# Designing a minibinder against a peptidyl-prolyl cis-trans isomerase

The target was a peptidyl-prolyl cis-trans isomerase from Bacteria candidate phyla.

Target sequence: MGKVVKNGDKITVDYVGKFTDGKVFDTSIESVAKEAGKYMEGRNYGSGLSFEVGAGQMIKGFDKGVVGMKVGETKTVEIPAIEAYGERRDDLVFEVEKSKLPAGEYKEGMMLSDQMGNAFKVAKVTDDKITLDANHDMAGKDLVFDITVLSIDSEDNDDK

Starting binder: QFFVPFPYEAFESIGLRDFMREANRKIMREARKSIEAFKRAVEEGLRALRVMARLLGYSPRRIEKIIRALERYYERVLELLERQ

Folding the sequences together gives this model.
Amino acid sequence: MGKVVKNGDKITVDYVGKFTDGKVFDTSIESVAKEAGKYMEGRNYGSGLSFEVGAGQMIKGFDKGVVGMKVGETKTVEIPAIEAYGERRDDLVFEVEKSKLPAGEYKEGMMLSDQMGNAFKVAKVTDDKITLDANHDMAGKDLVFDITVLSIDSEDNDDK
Amino acid sequence: QFFVPFPYEAFESIGLRDFMREANRKIMREARKSIEAFKRAVEEGLRALRVMARLLGYSPRRIEKIIRALERYYERVLELLERQ
Repeated sequence: MGKVVKNGDKITVDYVGKFTDGKVFDTSIESVAKEAGKYMEGRNYGSGLSFEVGAGQMIKGFDKGVVGMKVGETKTVEIPAIEAYGERRDDLVFEVEKSKLPAGEYKEGMMLSDQMGNAFKVAKVTDDKITLDANHDMAGKDLVFDITVLSIDSEDNDDK
Repeated sequence: QFFVPFPYEAFESIGLRDFMREANRKIMREARKSIEAFKRAVEEGLRALRVMARLLGYSPRRIEKIIRALERYYERVLELLERQ
């Protein structure tokens, strides 16, 4: 029977995540990962990604984009930043005086955590200041996913 | 108040980074309660991370490397908390 993905289903998918310029940032597919320079030794490629649809486990646009897909179907889902990781916020970028920080060497690109567990990227370092950026790495980015449904696990008794 | 380098580079996928970002917030909320709550939260968070990393297809060897990086990080956090 031709099930379609519904909210509440547990599904397994393969995916290719790209920026709008086509650059791959993540995938479940080994050959794609190798071509994009994203191959991770020891990752179990080919198992896909399993999740519960509509449970907030994925970014909104991904979760919404799979509804109605059939097993074996591949769909390209374009996800605007607002339905992905959000827009960049200028008020999340700020300067801190080095004299007010613990002693240490701070470098651009370094990731820091504060005592509340919030993440910051060191965006700029001068002699006396550090610019910190609390935006998610993917904030402001429109995303494109090629998604293939590998399986649908529904608790519905659908034996027609 | 402190800023401590976090080993986000050990996490190759964005999904695992997002999971750990949320887990770290939960751990640090527990740290505000007590050192004992912090230690318990770290243990629970690392256990949950093993499960999530396995679901995302990470090998046991890779998972252990990530766990060791986080253990070093939380040992540093513990030292800072005990000085307060």

All structures and binding effects described here were computed, and none was measured.

## The binder's loops and helices

Introduced into the starting binder, the first parent, S13P+G57A produced a predicted loss in binding. Binder S13 had only grazed target D26, while G57 had made a backbone hydrogen bond with target N44. The mutant could not be placed reliably. Both replacements restrict the backbone, so either might have strained its loop.

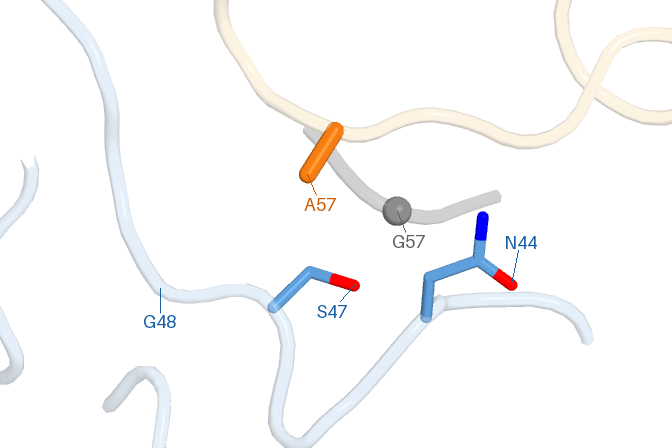
Binder G57A near target N44, S47 and G48, with the old side chain gray, the new one orange and target residues blue. In every panel, a dashed line is a polar contact in that particular model; the discussion ignores those that don't recur across predictions.

The model suggested that L55N left affinity about where it was. In the binder's second helix, L55 had lacked a steady contact, whereas N55 formed a backbone hydrogen bond with target S50. Elsewhere, binder Q1 lost its hydrogen bond to target Q115 and binder S59 its packing on target G42, perhaps offsetting that gain. The parent was kept.

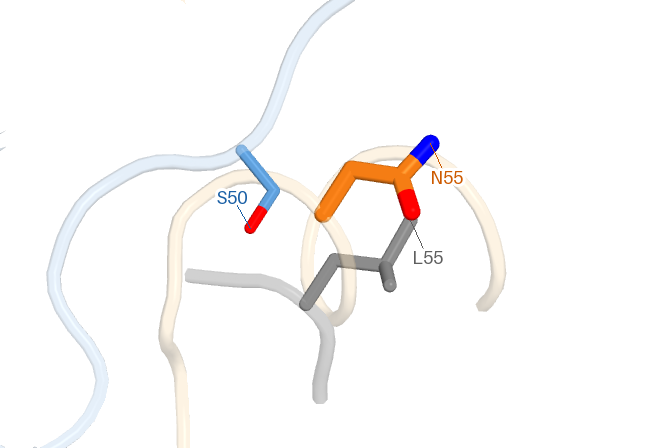
Binder L55N beside target S50.

The I14T+S59D mutant showed reduced predicted binding. Binder I14, in the first helix, had packed against target F25, Y85 and M138, and loop residue S59 had bonded to target G42 through its backbone. No dependable pose emerged. Threonine may have been too polar for the hydrophobic patch, or aspartate's charge unwelcome beside G42.

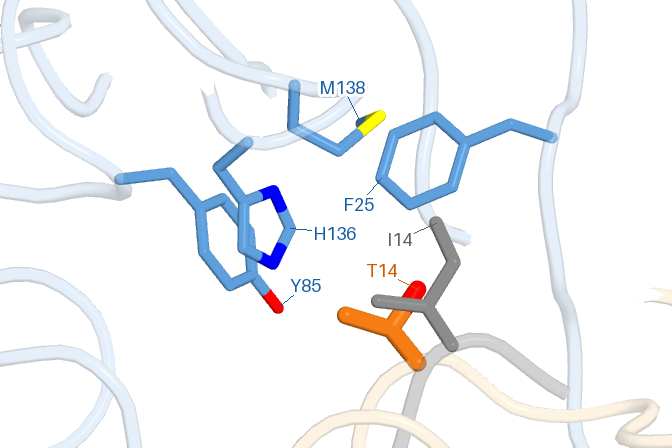
Binder I14T among target F25, Y85, H136 and M138.

Made in the parent, R17Q+R25M produced essentially no change in predicted binding and was not retained. Binder Q17 gave up arginine's salt bridge with target D137. M25 still rested on target G117 but lost the hydrogen bond to N118. Neither polar link seemed essential, although new packing of binder P5 on target M110 and binder Y58 on target M40 may have compensated.

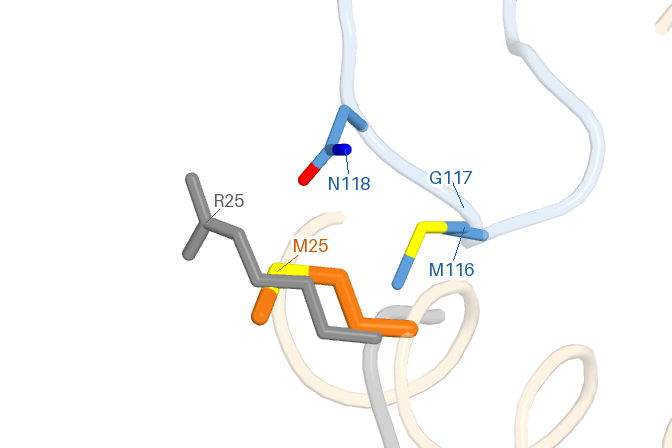
Binder R25M near target M116, G117 and N118.

## Contacts around target L112 and G42

The model suggested that F3Y+G57N left affinity lower than before. Binder Y3 occupied the same site as F3, against target L101, L112, D114, F120 and L132. Binder N57 packed on target E41 and G42 but lost glycine's backbone bond with N44. That lost bond, or a hydroxyl in mostly nonpolar surroundings, could explain the decline.

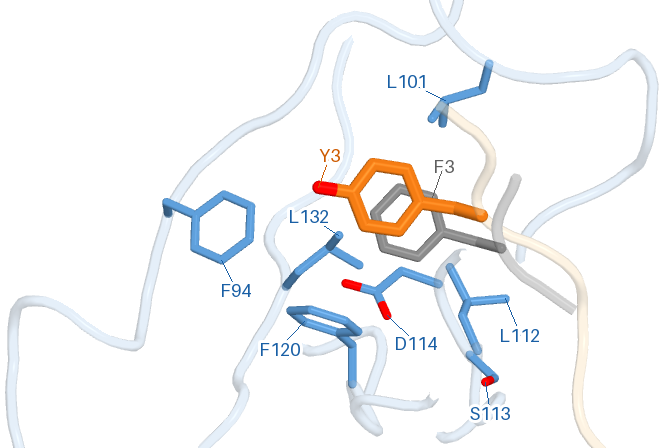
Binder F3Y among target L101, L112, D114, F120 and L132.

The P5M+N24T mutant showed weaker predicted binding. Binder P5 had lain against target L112, and N24, in the first helix, had hydrogen-bonded to target S113 and the backbone of G117. The mutant's placement was uncertain. Methionine may have loosened the N-terminal loop, or threonine may have fallen short of asparagine's partners.

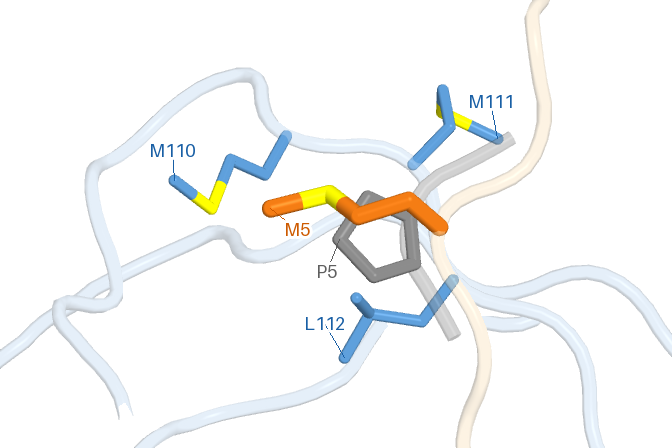
Binder P5M near target M110, M111 and L112.

Introduced alone, Y58F produced no net change in predicted binding, so the parent stayed. Binder Y58 had brushed target M40 and G42. F58 packed on M40, while neighboring binder S59 stopped packing on G42. The hydroxyl appeared dispensable.

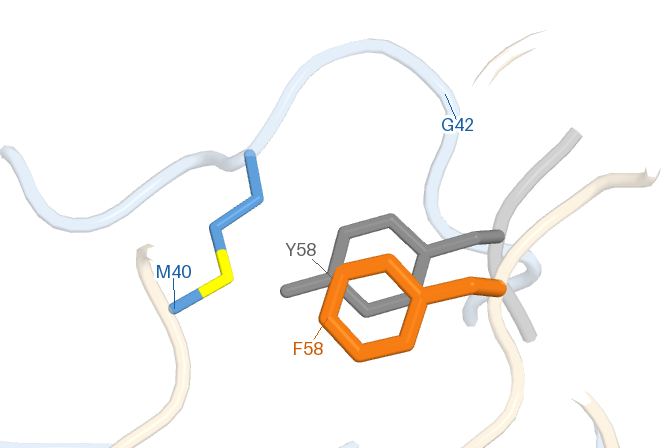
Binder Y58F beside target M40 and G42.

## The first helix and the N-terminus

According to the model, D18V+N24Q lowered affinity. Binder D18 had hydrogen-bonded to target Y85 and H136, which valine's side chain cannot do. Glutamine kept the amide of binder N24 but extended it, possibly overshooting target S113 and G117. With no trustworthy pose, the two effects could not be separated.

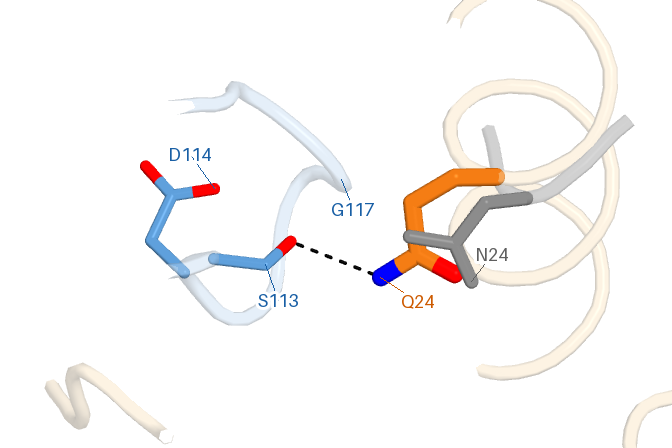
Binder N24Q near target S113, D114 and G117.

The Q1D+R25K mutant showed about the same predicted binding and was set aside. Binder Q1 had packed and hydrogen-bonded against target Q115, which D1 hardly reached. Binder K25 kept the packing on target G117 without the bond to N118, and binder Y58 settled onto target M40. As with methionine, a long, flexible chain seemed sufficient at position 25.

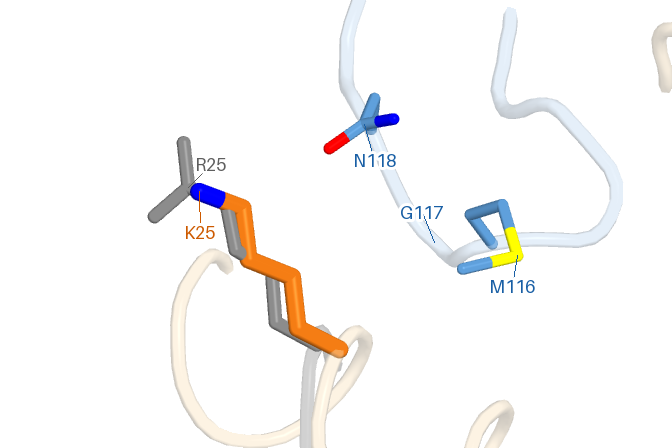
Binder R25K near target M116, G117 and N118.

Placed in the parent, F2Q+D18T produced no net change in predicted binding and was not carried forward. Binder Q2 kept phenylalanine's packing on target Q115 and added a hydrogen bond, while binder Q1 lost its own. Binder T18 bonded to target H136 but no longer to Y85, and binder R21 gained packing on H136. A small polar residue could apparently stand in for aspartate.

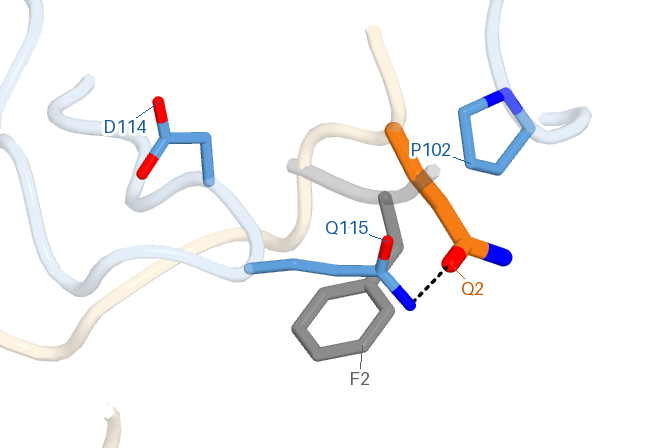
Binder F2Q near target P102, D114 and Q115.

The model suggested that N24T+R25Q left affinity lower than before. These adjacent binder residues had hydrogen-bonded to target S113, G117 and N118, and the mutant had no clear pose. Since the N118 bond had been expendable earlier, suspicion fell on N24, though it was never replaced alone.

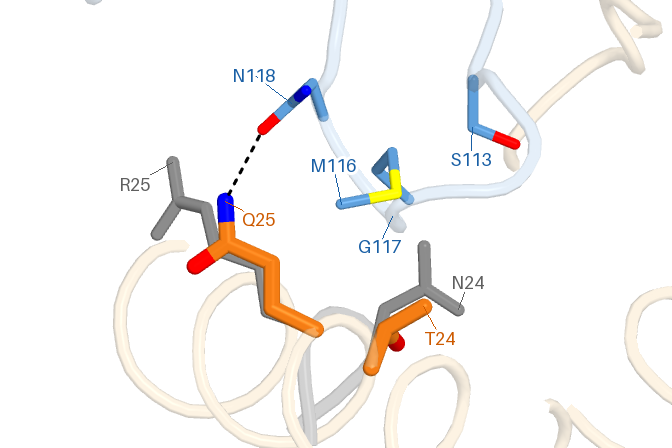
Binder N24T+R25Q near target S113, M116, G117 and N118.

The R17A+G57S mutant showed reduced predicted binding and could not be positioned with confidence. Alanine removed binder R17's salt bridge with target D137, a loss tolerated before. Binder G57 was therefore the likelier cause: its bond with target N44 may require a backbone shape that glycine adopts most easily.

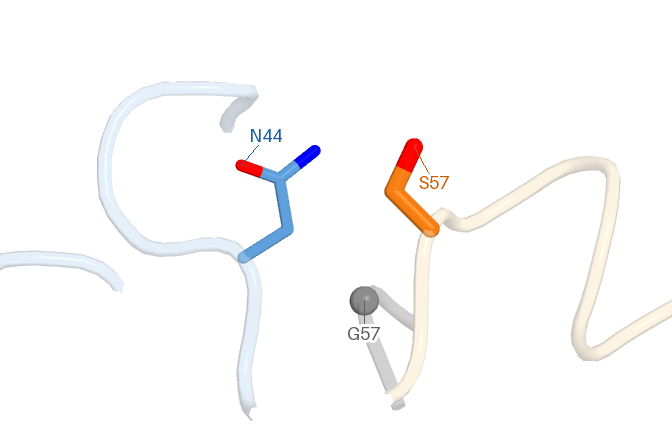
Binder G57S near target N44, with the mutant laid onto the parent's pose.

Introduced by itself, R25Y produced a predicted loss in binding and left the pose unresolved. Binder R25 had lain on target G117 and bonded to N118. Methionine and lysine had been accommodated without that bond, so the bulky, rigid ring was probably a poor fit here.

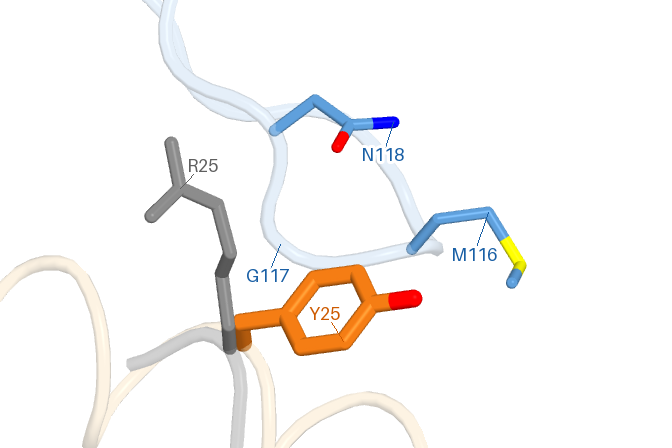
Binder R25Y near target M116, G117 and N118.

The model suggested that F2H+F3V left affinity far lower than before, with no credible pose. Binder F2 had touched only target Q115 and had tolerated glutamine. Binder F3 had filled the site lined by target L101, L112, F120 and L132, so shrinking it to valine likely removed an anchor, although this pair did not isolate that effect.

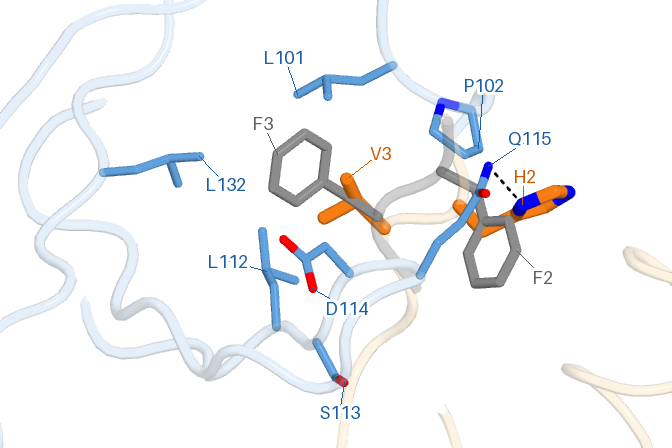
Binder F2H+F3V near target L101, L112, Q115 and L132.

## The surface around target I59 and the flanking loops

The G15F mutant showed greatly improved predicted binding and became the new parent. Binder G15, in the first helix, had made no steady contact. The new ring packed against target Y15, L49, M58, I59, F62 and F145, apparently filling a vacant hydrophobic pocket. Binder S13 and the backbone of I14 also gained hydrogen bonds to target D26, and binder P5 gained packing on target M110.

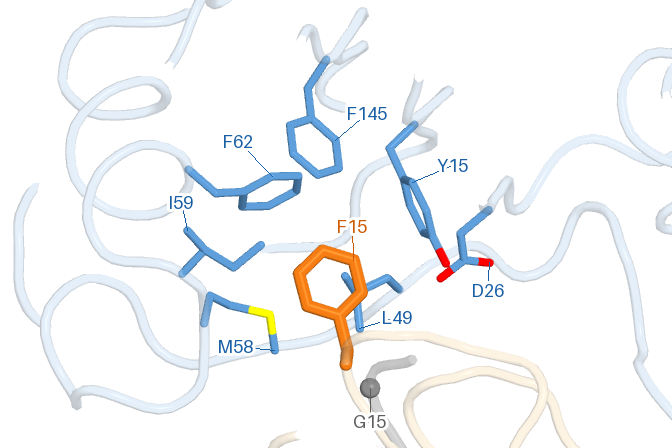
Binder G15F among target Y15, D26, L49, M58, I59, F62 and F145.

Introduced into this G15F parent, F6I+S59T produced a predicted gain in binding, and both replacements were kept. Binder I6 preserved the backbone bond with target M111 and extended its packing from S113 to M111 and L112. Binder T59 kept serine's hydrogen bonds to target G42 and added packing on R43. Binder P5 lost its contact with target M110, and binder I14 its packing on target D26 and M138. Both new residues are β-branched and may have suited an extended backbone, but neither could be credited alone.

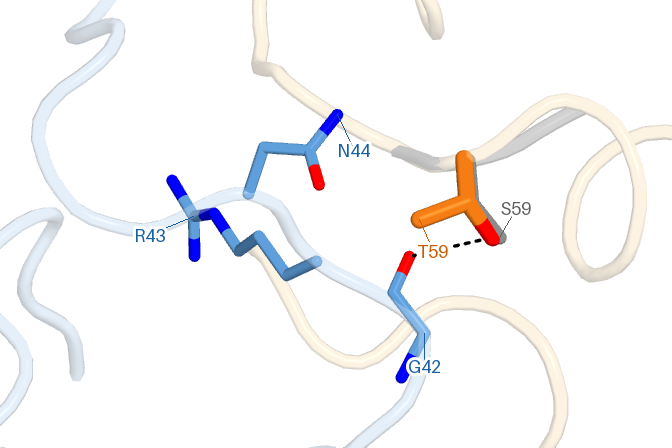
Binder S59T beside target G42, R43 and N44.

## What this target wants from a binder

The best design carried F6I+G15F+S59T. Its predicted binding was far better than that of the starting binder, and its interface was modelled with confidence.

Final binder: QFFVPIPYEAFESIFLRDFMREANRKIMREARKSIEAFKRAVEEGLRALRVMARLLGYTPRRIEKIIRALERYYERVLELLERQ

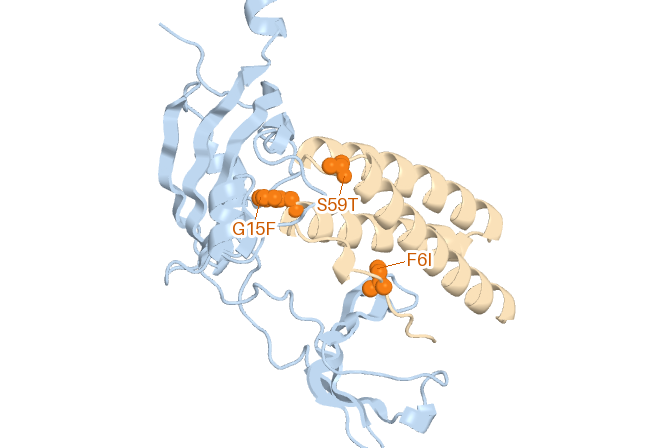
The final complex, with the target pale blue, the binder pale orange and side chains that differ from the start as orange spheres.

The predictions favored two hydrophobic anchors: binder F15 in the pocket around target I59 and F62, and binder F3 against target L101, L112 and F120. F15 had the clearest support, having been introduced alone. Beside it, nonpolar binder I14 covered target F25 and Y85.

Backbone hydrogen bonds secured the loops, joining binder V4 and I6 to target S113 and M111, and binder G57 and T59 to target N44 and G42. The model preferred isoleucine at 6 together with threonine at 59. Along the first helix, it favored a small hydrogen-bonding residue at 18, asparagine at 24 and a long, flexible chain at 25. Binder positions 1, 2, 17, 55 and 58 tolerated at least some change.

The predictions argued against tyrosine at 25 and against leaving the pocket at 15 empty. Replacing F3, N24 or G57 also consistently accompanied weaker predicted binding, although that evidence came entirely from double mutants.